User: What surface of the target does this nanobody cover? The target is a putative Se/S carrier protein-like domain-containing protein from Clostridia, possibly just one domain of it.

Target sequence: METMYIVAFNSTHNAIKTEKLLQKDDIKATTLPTPREISASCGISIKFEKEDLERVKNVLSENSIDCKGLFMIEKHEGGKRSASELN

Starting nanobody: QVQLVESGGGLVQPGGSLRLSCAASRSLSEFFELGWYRQAPGKERESVASHILNKFILYADSVKGRFTISRDNAKNTVYLQMNSLKPEDTAVYYCTTLDKLTLVQSWGQGTQVTVSS

Folding the sequences together gives this model.
């Protein structure tokens, strides 16, 4: 089972701002298109490691950055994926 | 600041095609995002197609396979080729940019697309 942790954004501006802040803190972050399991519209998200979840949350809250939410994406047998929102 | 001027909208029958143009007053290389949004009556504005970070070309599921975003850097112009148009595509279409330096989002005044028999 493959698992991916992402933060999805409402705007390109907030995604870019967040990526720069995470890089400044040496948090591994990769920009990708928002998975279809989360949104049918255009958008970009940031993939991060599970271990960094609290650090990512802190960056967002300390900088008052709006996002769609944080999600876990699981890949199941047959290539089917599911998304769960994280609290 | 950047000025964005859309053109190419109009009335078209279902199954028809239109090409929208967005002329920018500055070089397209100055922007992280070059995009098209639309707003139908009674609905919220939604993203249709975007070219982001010179890396991602993204489409809303409702237009994927029918619409194509492209650009001509020499003319500072972004295009939206719209094929196989449906009545559901009826909306005002807006061009948008995100400035690389200022992170200011700019919008054109919009061009009407109407798909009707």
């Amino acid at each position: 089972m493959e698992t991916m942790y992402i933060v999805a954004f409402n705007s390109t501006h907030n995604a870019i701002k967040t990526e720069k802040l995470l890089q400044k803190d040496d948090i591994k972050a990769t920009t990708l298109p928002t998975p279809r399991e989360i949104s049918a519209s255009c958008g970009i998200s940031i993939k991060f490691e599970k271990e960094d979840l609290e650090r990512v949350k802190n960056v967002l809250s300390e900088n008052s950055i709006d996002c769609k939410g944080l999600f876990m994406i699981e890949k199941h047998e047959g290539g089917k994926r599911s998304a769960s929102e994280l609290n | 600041q950047v000025q964005l001027v859309e053109s190419g909208g109009g009335l078209v029958q279902p199954g028809g095609s239109l090409r929208l143009s967005c002329a920018a007053s500055r070089s397209l290389s100055e922007f992280f995002e070059l995009g098209w949004y639309r707003q139908a009556p009674g609905k919220e504005r939604e993203s249709v197609a975007s070219h982001i970070l010179n890396k991602f070309i993204l489409y809303a599921d409702s237009v994927k396979g029918r619409f194509t975003i492209s650009r001509d850097n020499a003319k500072n112009t972004v295009y939206l080729q719209m094929n196989s148009l449906k009545p559901e595509d009826t909306a005002v279409y807006y061009c948008t940019t995100l400035d690389k330096l200022t992170l200011v989002q700019s919008w054109g005044q919009g061009t009407q697309v109407t798909v009707s028999s």

Advisor: It covers one face of a helix, around target T12, H13 and I16, and an adjoining patch of strands and loop formed by T31 to P33 and A40 to I44. The nanobody's CDR1 and CDR3 meet the helix, while CDR2 and nearby framework residues mainly cover the patch. Numbering is sequential along each chain, with no antibody scheme.

Every structure and effect on binding here is a computational prediction, not a measurement. Each trial makes one replacement in the template, meaning the best design so far.

User: Nanobody F56, in CDR2, lies against target T31, L32 and P33. Is F56W a neutral change for binding?

Advisor: Yes, it is predicted to be about neutral, so the template stays. Tryptophan keeps those contacts and also reaches target I44. The patch seems to have room for a larger aromatic ring without rewarding it.

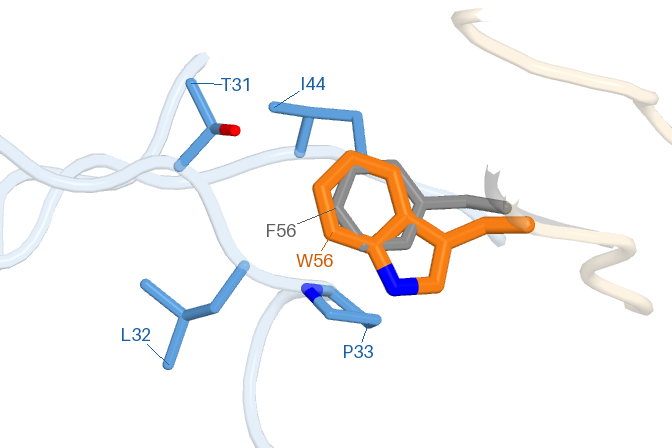
F56W beside target T31, L32, P33 and I44, with the old side chain gray, the new one orange and target residues blue. Only one of the repeated predictions is pictured each time, with dashes for its possible hydrogen bonds; the discussion ignores those that don't recur across predictions.

User: Nanobody L98, in CDR3, rests on target T12 and H13. How does L98T compare with the template in affinity?

Advisor: Its predicted affinity falls far short. The variant has no reliable placement on the target, so its contacts are unknown. Threonine is shorter and more polar, and probably cannot cover the helix as leucine does.

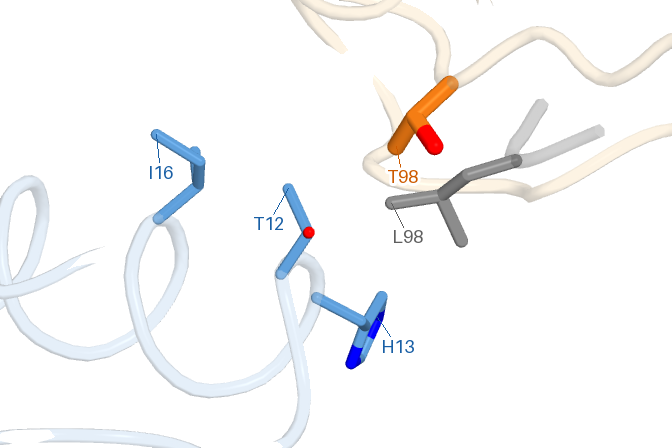
L98T with target T12, H13 and I16.

User: Nanobody Y59, in CDR2, only grazes target C42. Would Y59W outcompete the template?

Advisor: No, it is predicted to lose, and its binding position becomes uncertain. Such a faint original contact does little to explain this. Tyrosine may help support the neighboring residues of the nanobody.

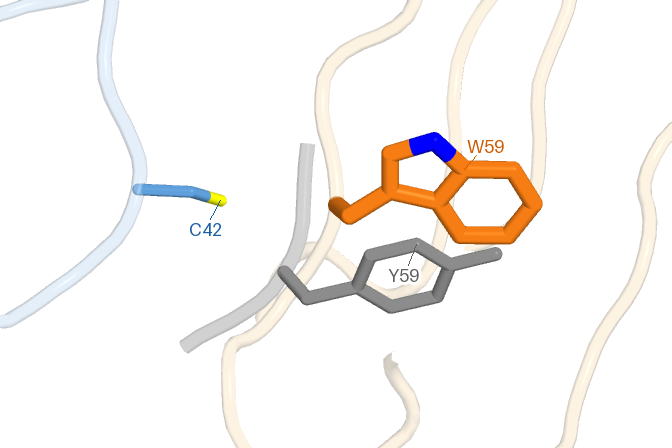
Y59W near target C42.

User: Nanobody L103, in CDR3, sits against target H13. How does L103F look for binding?

Advisor: Very poor: predicted binding deteriorates sharply, and no dependable arrangement of the complex emerges. Phenylalanine is still hydrophobic, but its broad, rigid ring may fit badly beside the helix.

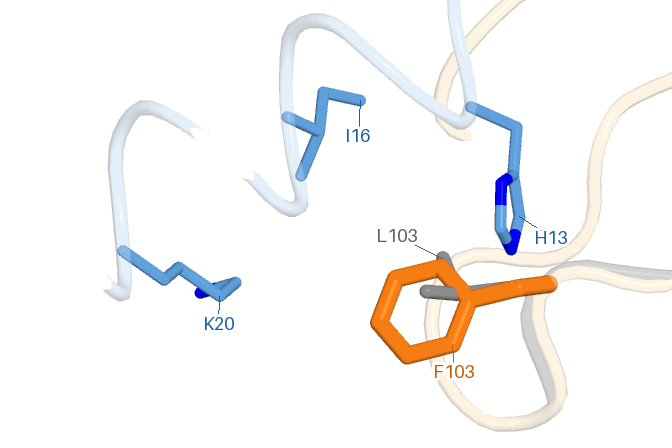
L103F laid onto the earlier design's pose, with target H13, I16 and K20.

User: Back at nanobody F56, over target T31, L32 and P33, is F56M neutral?

Advisor: No, it is predicted to be detrimental, and the variant cannot be placed with confidence. Methionine is nonpolar but lacks the flat face shared by phenylalanine and tryptophan, which may matter against the ring of target P33.

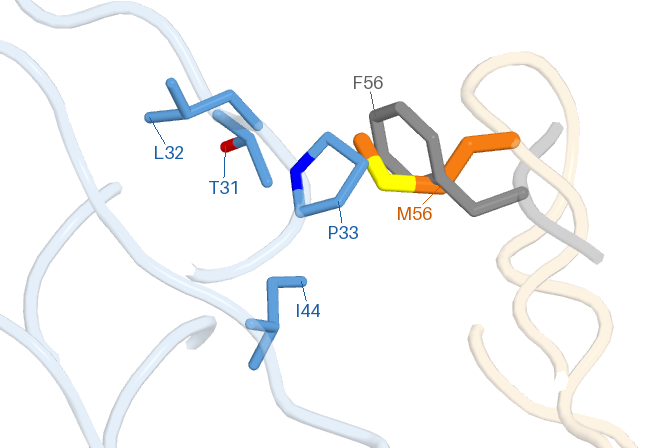
F56M with target T31, L32, P33 and I44.

User: How does Y59Q, replacing the nanobody tyrosine that brushes target C42, compare with the template?

Advisor: It falls short in the predictions. Glutamine still just brushes C42, and nanobody L58 gains a contact with target I44, so the contacts don't explain the decline. With both a larger and a smaller residue faring worse, tyrosine may have a structural role.

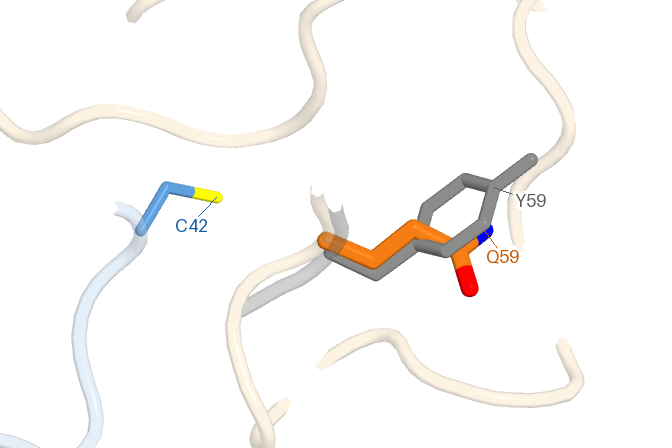
Y59Q near target C42.

User: Nanobody E33, in CDR1, lies against target T12 and hydrogen-bonds to it. Would E33D outcompete the template?

Advisor: No, it is expected to lose by a wide margin, with no trustworthy binding position. Aspartate keeps the charge but is one carbon shorter, which plausibly puts the hydrogen bond out of reach.

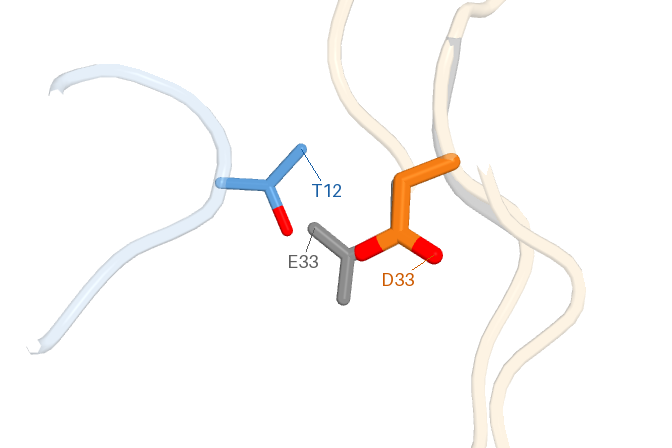
E33D laid onto the earlier design's pose, with target T12.

User: How does L98E look, replacing the nanobody leucine on target T12 and H13?

Advisor: Very poor; modelled binding drops steeply and the contacts can't be read reliably. Glutamate might seem a partner for histidine, but putting a charge where leucine packs probably costs more in shed water than it returns.

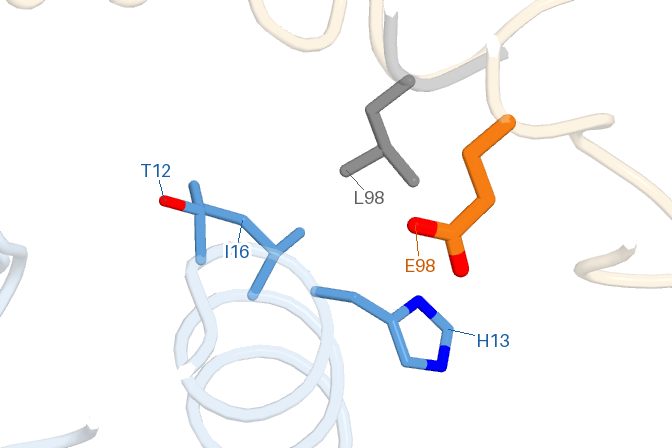
L98E with target T12, H13 and I16.

User: Is F56Q neutral, in place of the nanobody ring covering target T31, L32 and P33?

Advisor: No, it is predicted to be highly detrimental, leaving the binding position unresolved. Glutamine gives up both the ring and the nonpolar character, a likely mismatch for this largely hydrophobic patch.

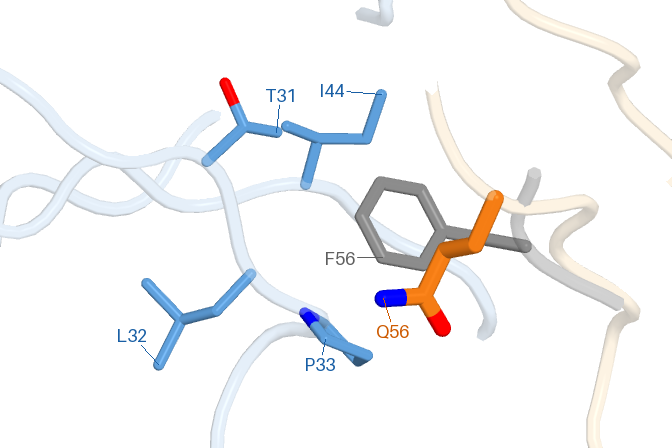
F56Q with target T31, L32, P33 and I44.

User: Nanobody F32, in CDR1, leans on target I16. How does F32Y compare with the template in affinity?

Advisor: It is predicted to outperform the template, and F32Y is carried forward. Tyrosine keeps the I16 contact, and both packs against and hydrogen-bonds to target K20, one helical turn along. The added hydroxyl likely accounts for the gain, supplying a polar partner without sacrificing the ring.

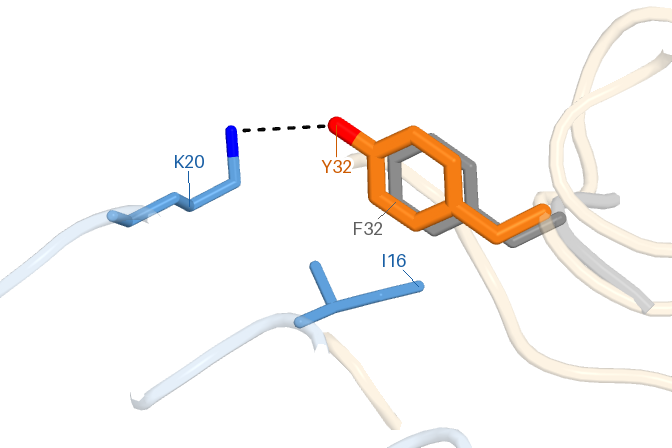
F32Y with target I16 and K20.

User: In the new template, nanobody F56 still covers target T31, L32 and P33. Would F56L outcompete it?

Advisor: No, it is predicted to lose heavily, and no convincing complex results. Leucine is hydrophobic, but its short, branched side chain probably cannot span the patch as a ring does.

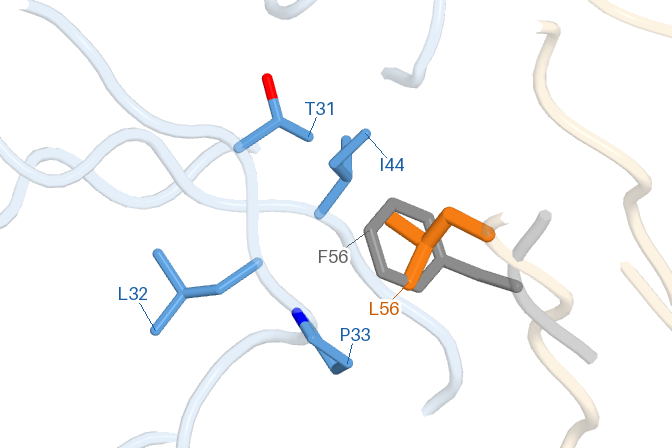
F56L with target T31, L32, P33 and I44.

User: In this template, nanobody L103 makes only glancing contact with target H13, I16 and K17. How does L103R look?

Advisor: Very poor: computed binding deteriorates greatly, and the variant's placement is unreliable. Arginine would bring a bulky positive group toward a helix bearing K17 and K20, so repulsion is a plausible cause.

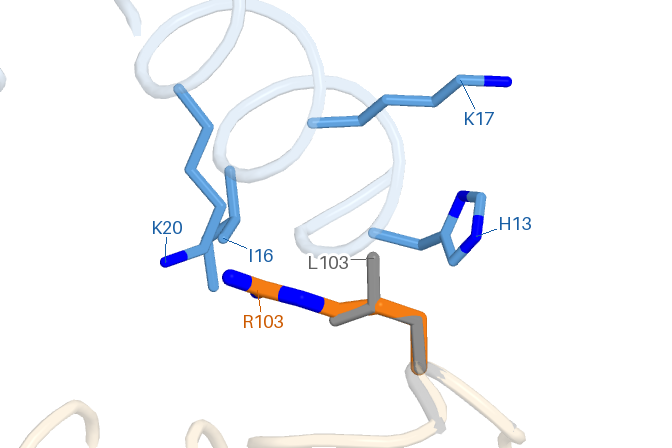
L103R laid onto the earlier design's pose, with target H13, I16, K17 and K20.

User: Is F56I a neutral change for the nanobody residue on target T31, L32 and P33?

Advisor: No, the prediction is strongly detrimental, without a credible binding position. Isoleucine branches close to the backbone and has little reach. Only tryptophan has matched phenylalanine here, suggesting that an aromatic face matters beyond hydrophobicity alone.

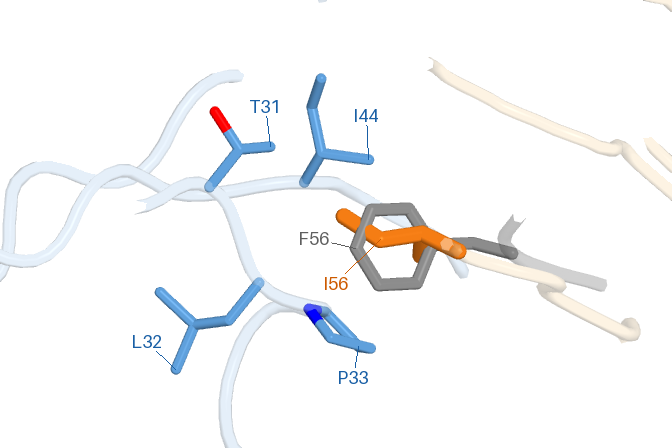
F56I with target T31, L32, P33 and I44.

User: Nanobody L98 still rests on target T12 and H13. How does L98Y compare with the template?

Advisor: It falls far short in predicted affinity, and where it would sit is unclear. Tyrosine may be too bulky. Taken with threonine and glutamate, this suggests a snug site suited to a medium-sized nonpolar residue.

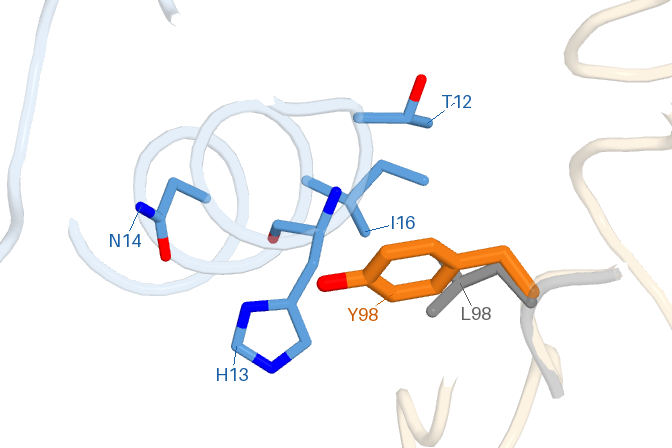
L98Y laid onto the earlier design's pose, with target T12, H13, N14 and I16.

User: Would E33L, replacing the nanobody glutamate that hydrogen-bonds to target T12, outcompete the template?

Advisor: No, it is expected to lose badly, again with no dependable placement. Leucine's side chain cannot hydrogen-bond. Since aspartate also fares badly, the site appears to need both glutamate's polar tip and its length.

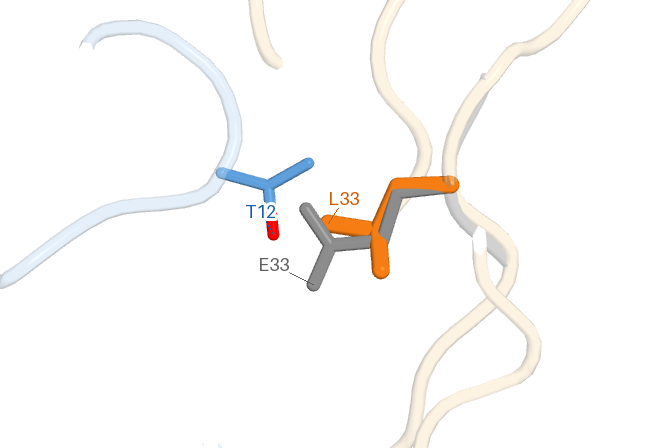
E33L laid onto the earlier design's pose, with target T12.

User: Nanobody L58, in CDR2, nestles against target P33, C42 and G43. How does L58A look for binding?

Advisor: Very poor; predicted binding weakens greatly. Alanine keeps only the P33 contact. Elsewhere, nanobody L53 leaves target I16, while nanobody K55 gains a salt bridge to target E19. Leucine probably anchors CDR2 against the target loop, and the new charge pair does not seem to compensate.

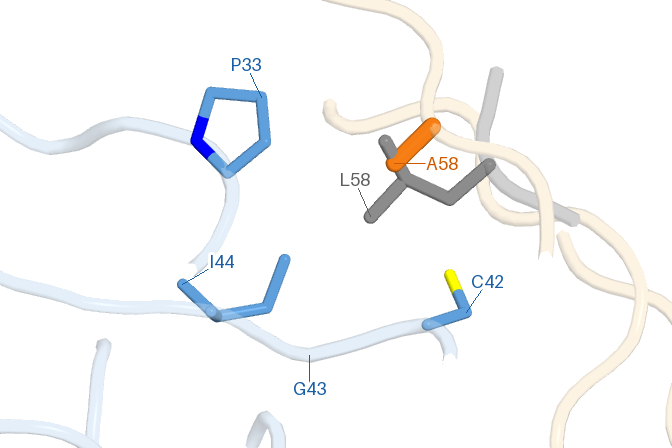
L58A with target P33, C42, G43 and I44.

User: Is L103M neutral, where the nanobody leucine skims target H13, I16 and K17?

Advisor: No, it is predicted to be beneficial, and L103M joins F32Y in the template. Methionine packs against H13 and I16, and a hydrogen bond involving backbone links it to H13. Its slim, flexible, uncharged side chain may settle against the helix in a way that leucine, phenylalanine and arginine cannot.

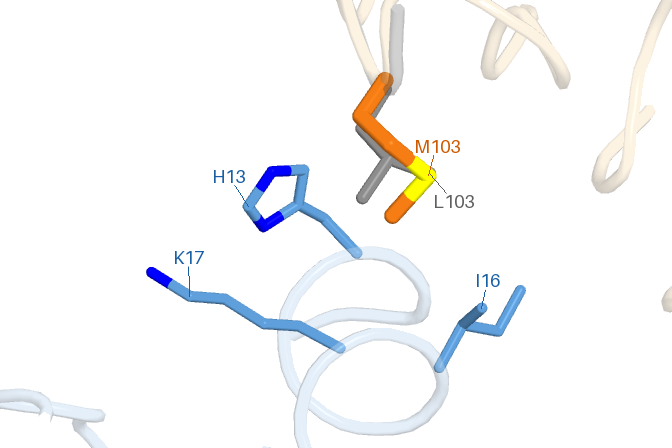
L103M with target H13, I16 and K17.

User: Nanobody Y32 touches target I16 and hydrogen-bonds to K20. How does Y32K compare with the template?

Advisor: Its modelled affinity falls far short. Lysine still touches I16, but the hydrogen bond is gone and its positive charge sits close to K20. Nanobody F56 also loses contact with target L32. Repulsion and the missing ring probably both contribute.

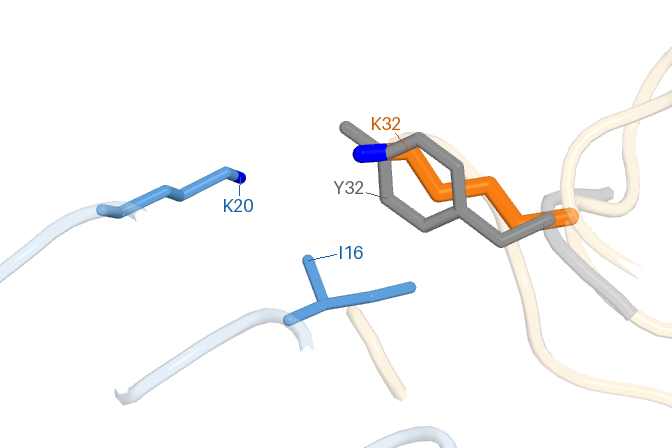
Y32K with target I16 and K20.

User: Would L58Q, replacing the nanobody leucine on target P33, C42 and G43, outcompete the template?

Advisor: No, it is predicted to lose. Glutamine keeps C42 and G43 and hydrogen-bonds to the G43 backbone, but gives up P33. Nanobody K55 now touches target T31 and forms a salt bridge with E19, and nanobody F56 reaches target I44. As with alanine, nanobody L53 comes off target I16. The added contacts apparently cannot make up for leucine's nonpolar fit.

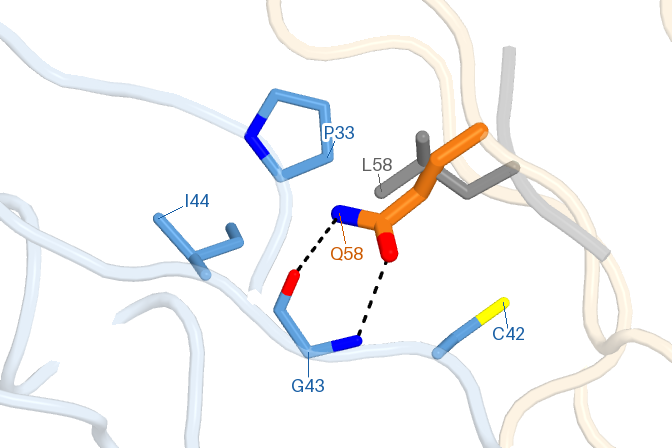
L58Q with target P33, C42, G43 and I44.

User: Which design comes out best overall?

Advisor: The one carrying F32Y+L103M. It is predicted to bind far better than the starting nanobody, though confidence in its interface is only moderate.

Final nanobody: QVQLVESGGGLVQPGGSLRLSCAASRSLSEFYELGWYRQAPGKERESVASHILNKFILYADSVKGRFTISRDNAKNTVYLQMNSLKPEDTAVYYCTTLDKLTMVQSWGQGTQVTVSS

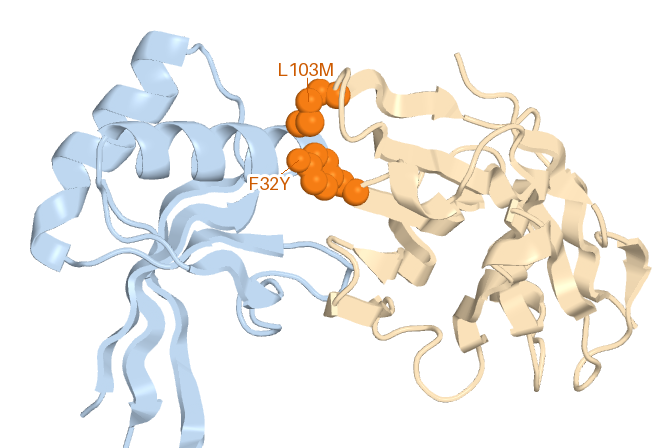
The final complex, with the target pale blue, the nanobody pale orange and the side chains from F32Y+L103M as orange spheres.

User: So what does this target want from a binder?

Advisor: On the helix, the predictions favor close nonpolar packing with well-placed hydrogen bonds. That means tyrosine at nanobody position 32, covering target I16 and bonding to K20, and glutamate at 33, long enough to bond to target T12. They favor leucine at 98 on target T12 and H13, and flexible methionine at 103 on target H13 and I16.

On the adjoining patch, they favor an aromatic ring at nanobody position 56, phenylalanine or tryptophan, over target T31 to P33. Leucine suits 58, bridging target P33, C42 and G43, and tyrosine is preferred at 59 despite its slight contact. Nanobody S47, I52, L53 and D61 also meet the target, at C42, I44, I16 and A40 respectively, but no trial tests them.

The predictions disfavor positive charges at nanobody positions 32 and 103, near the target's lysines, and bulky rings at 98 and 103. They also weigh against shortening 33 or making it nonpolar, removing the ring at 56, and putting small or polar residues at 58 or 98, even when new contacts appear in exchange.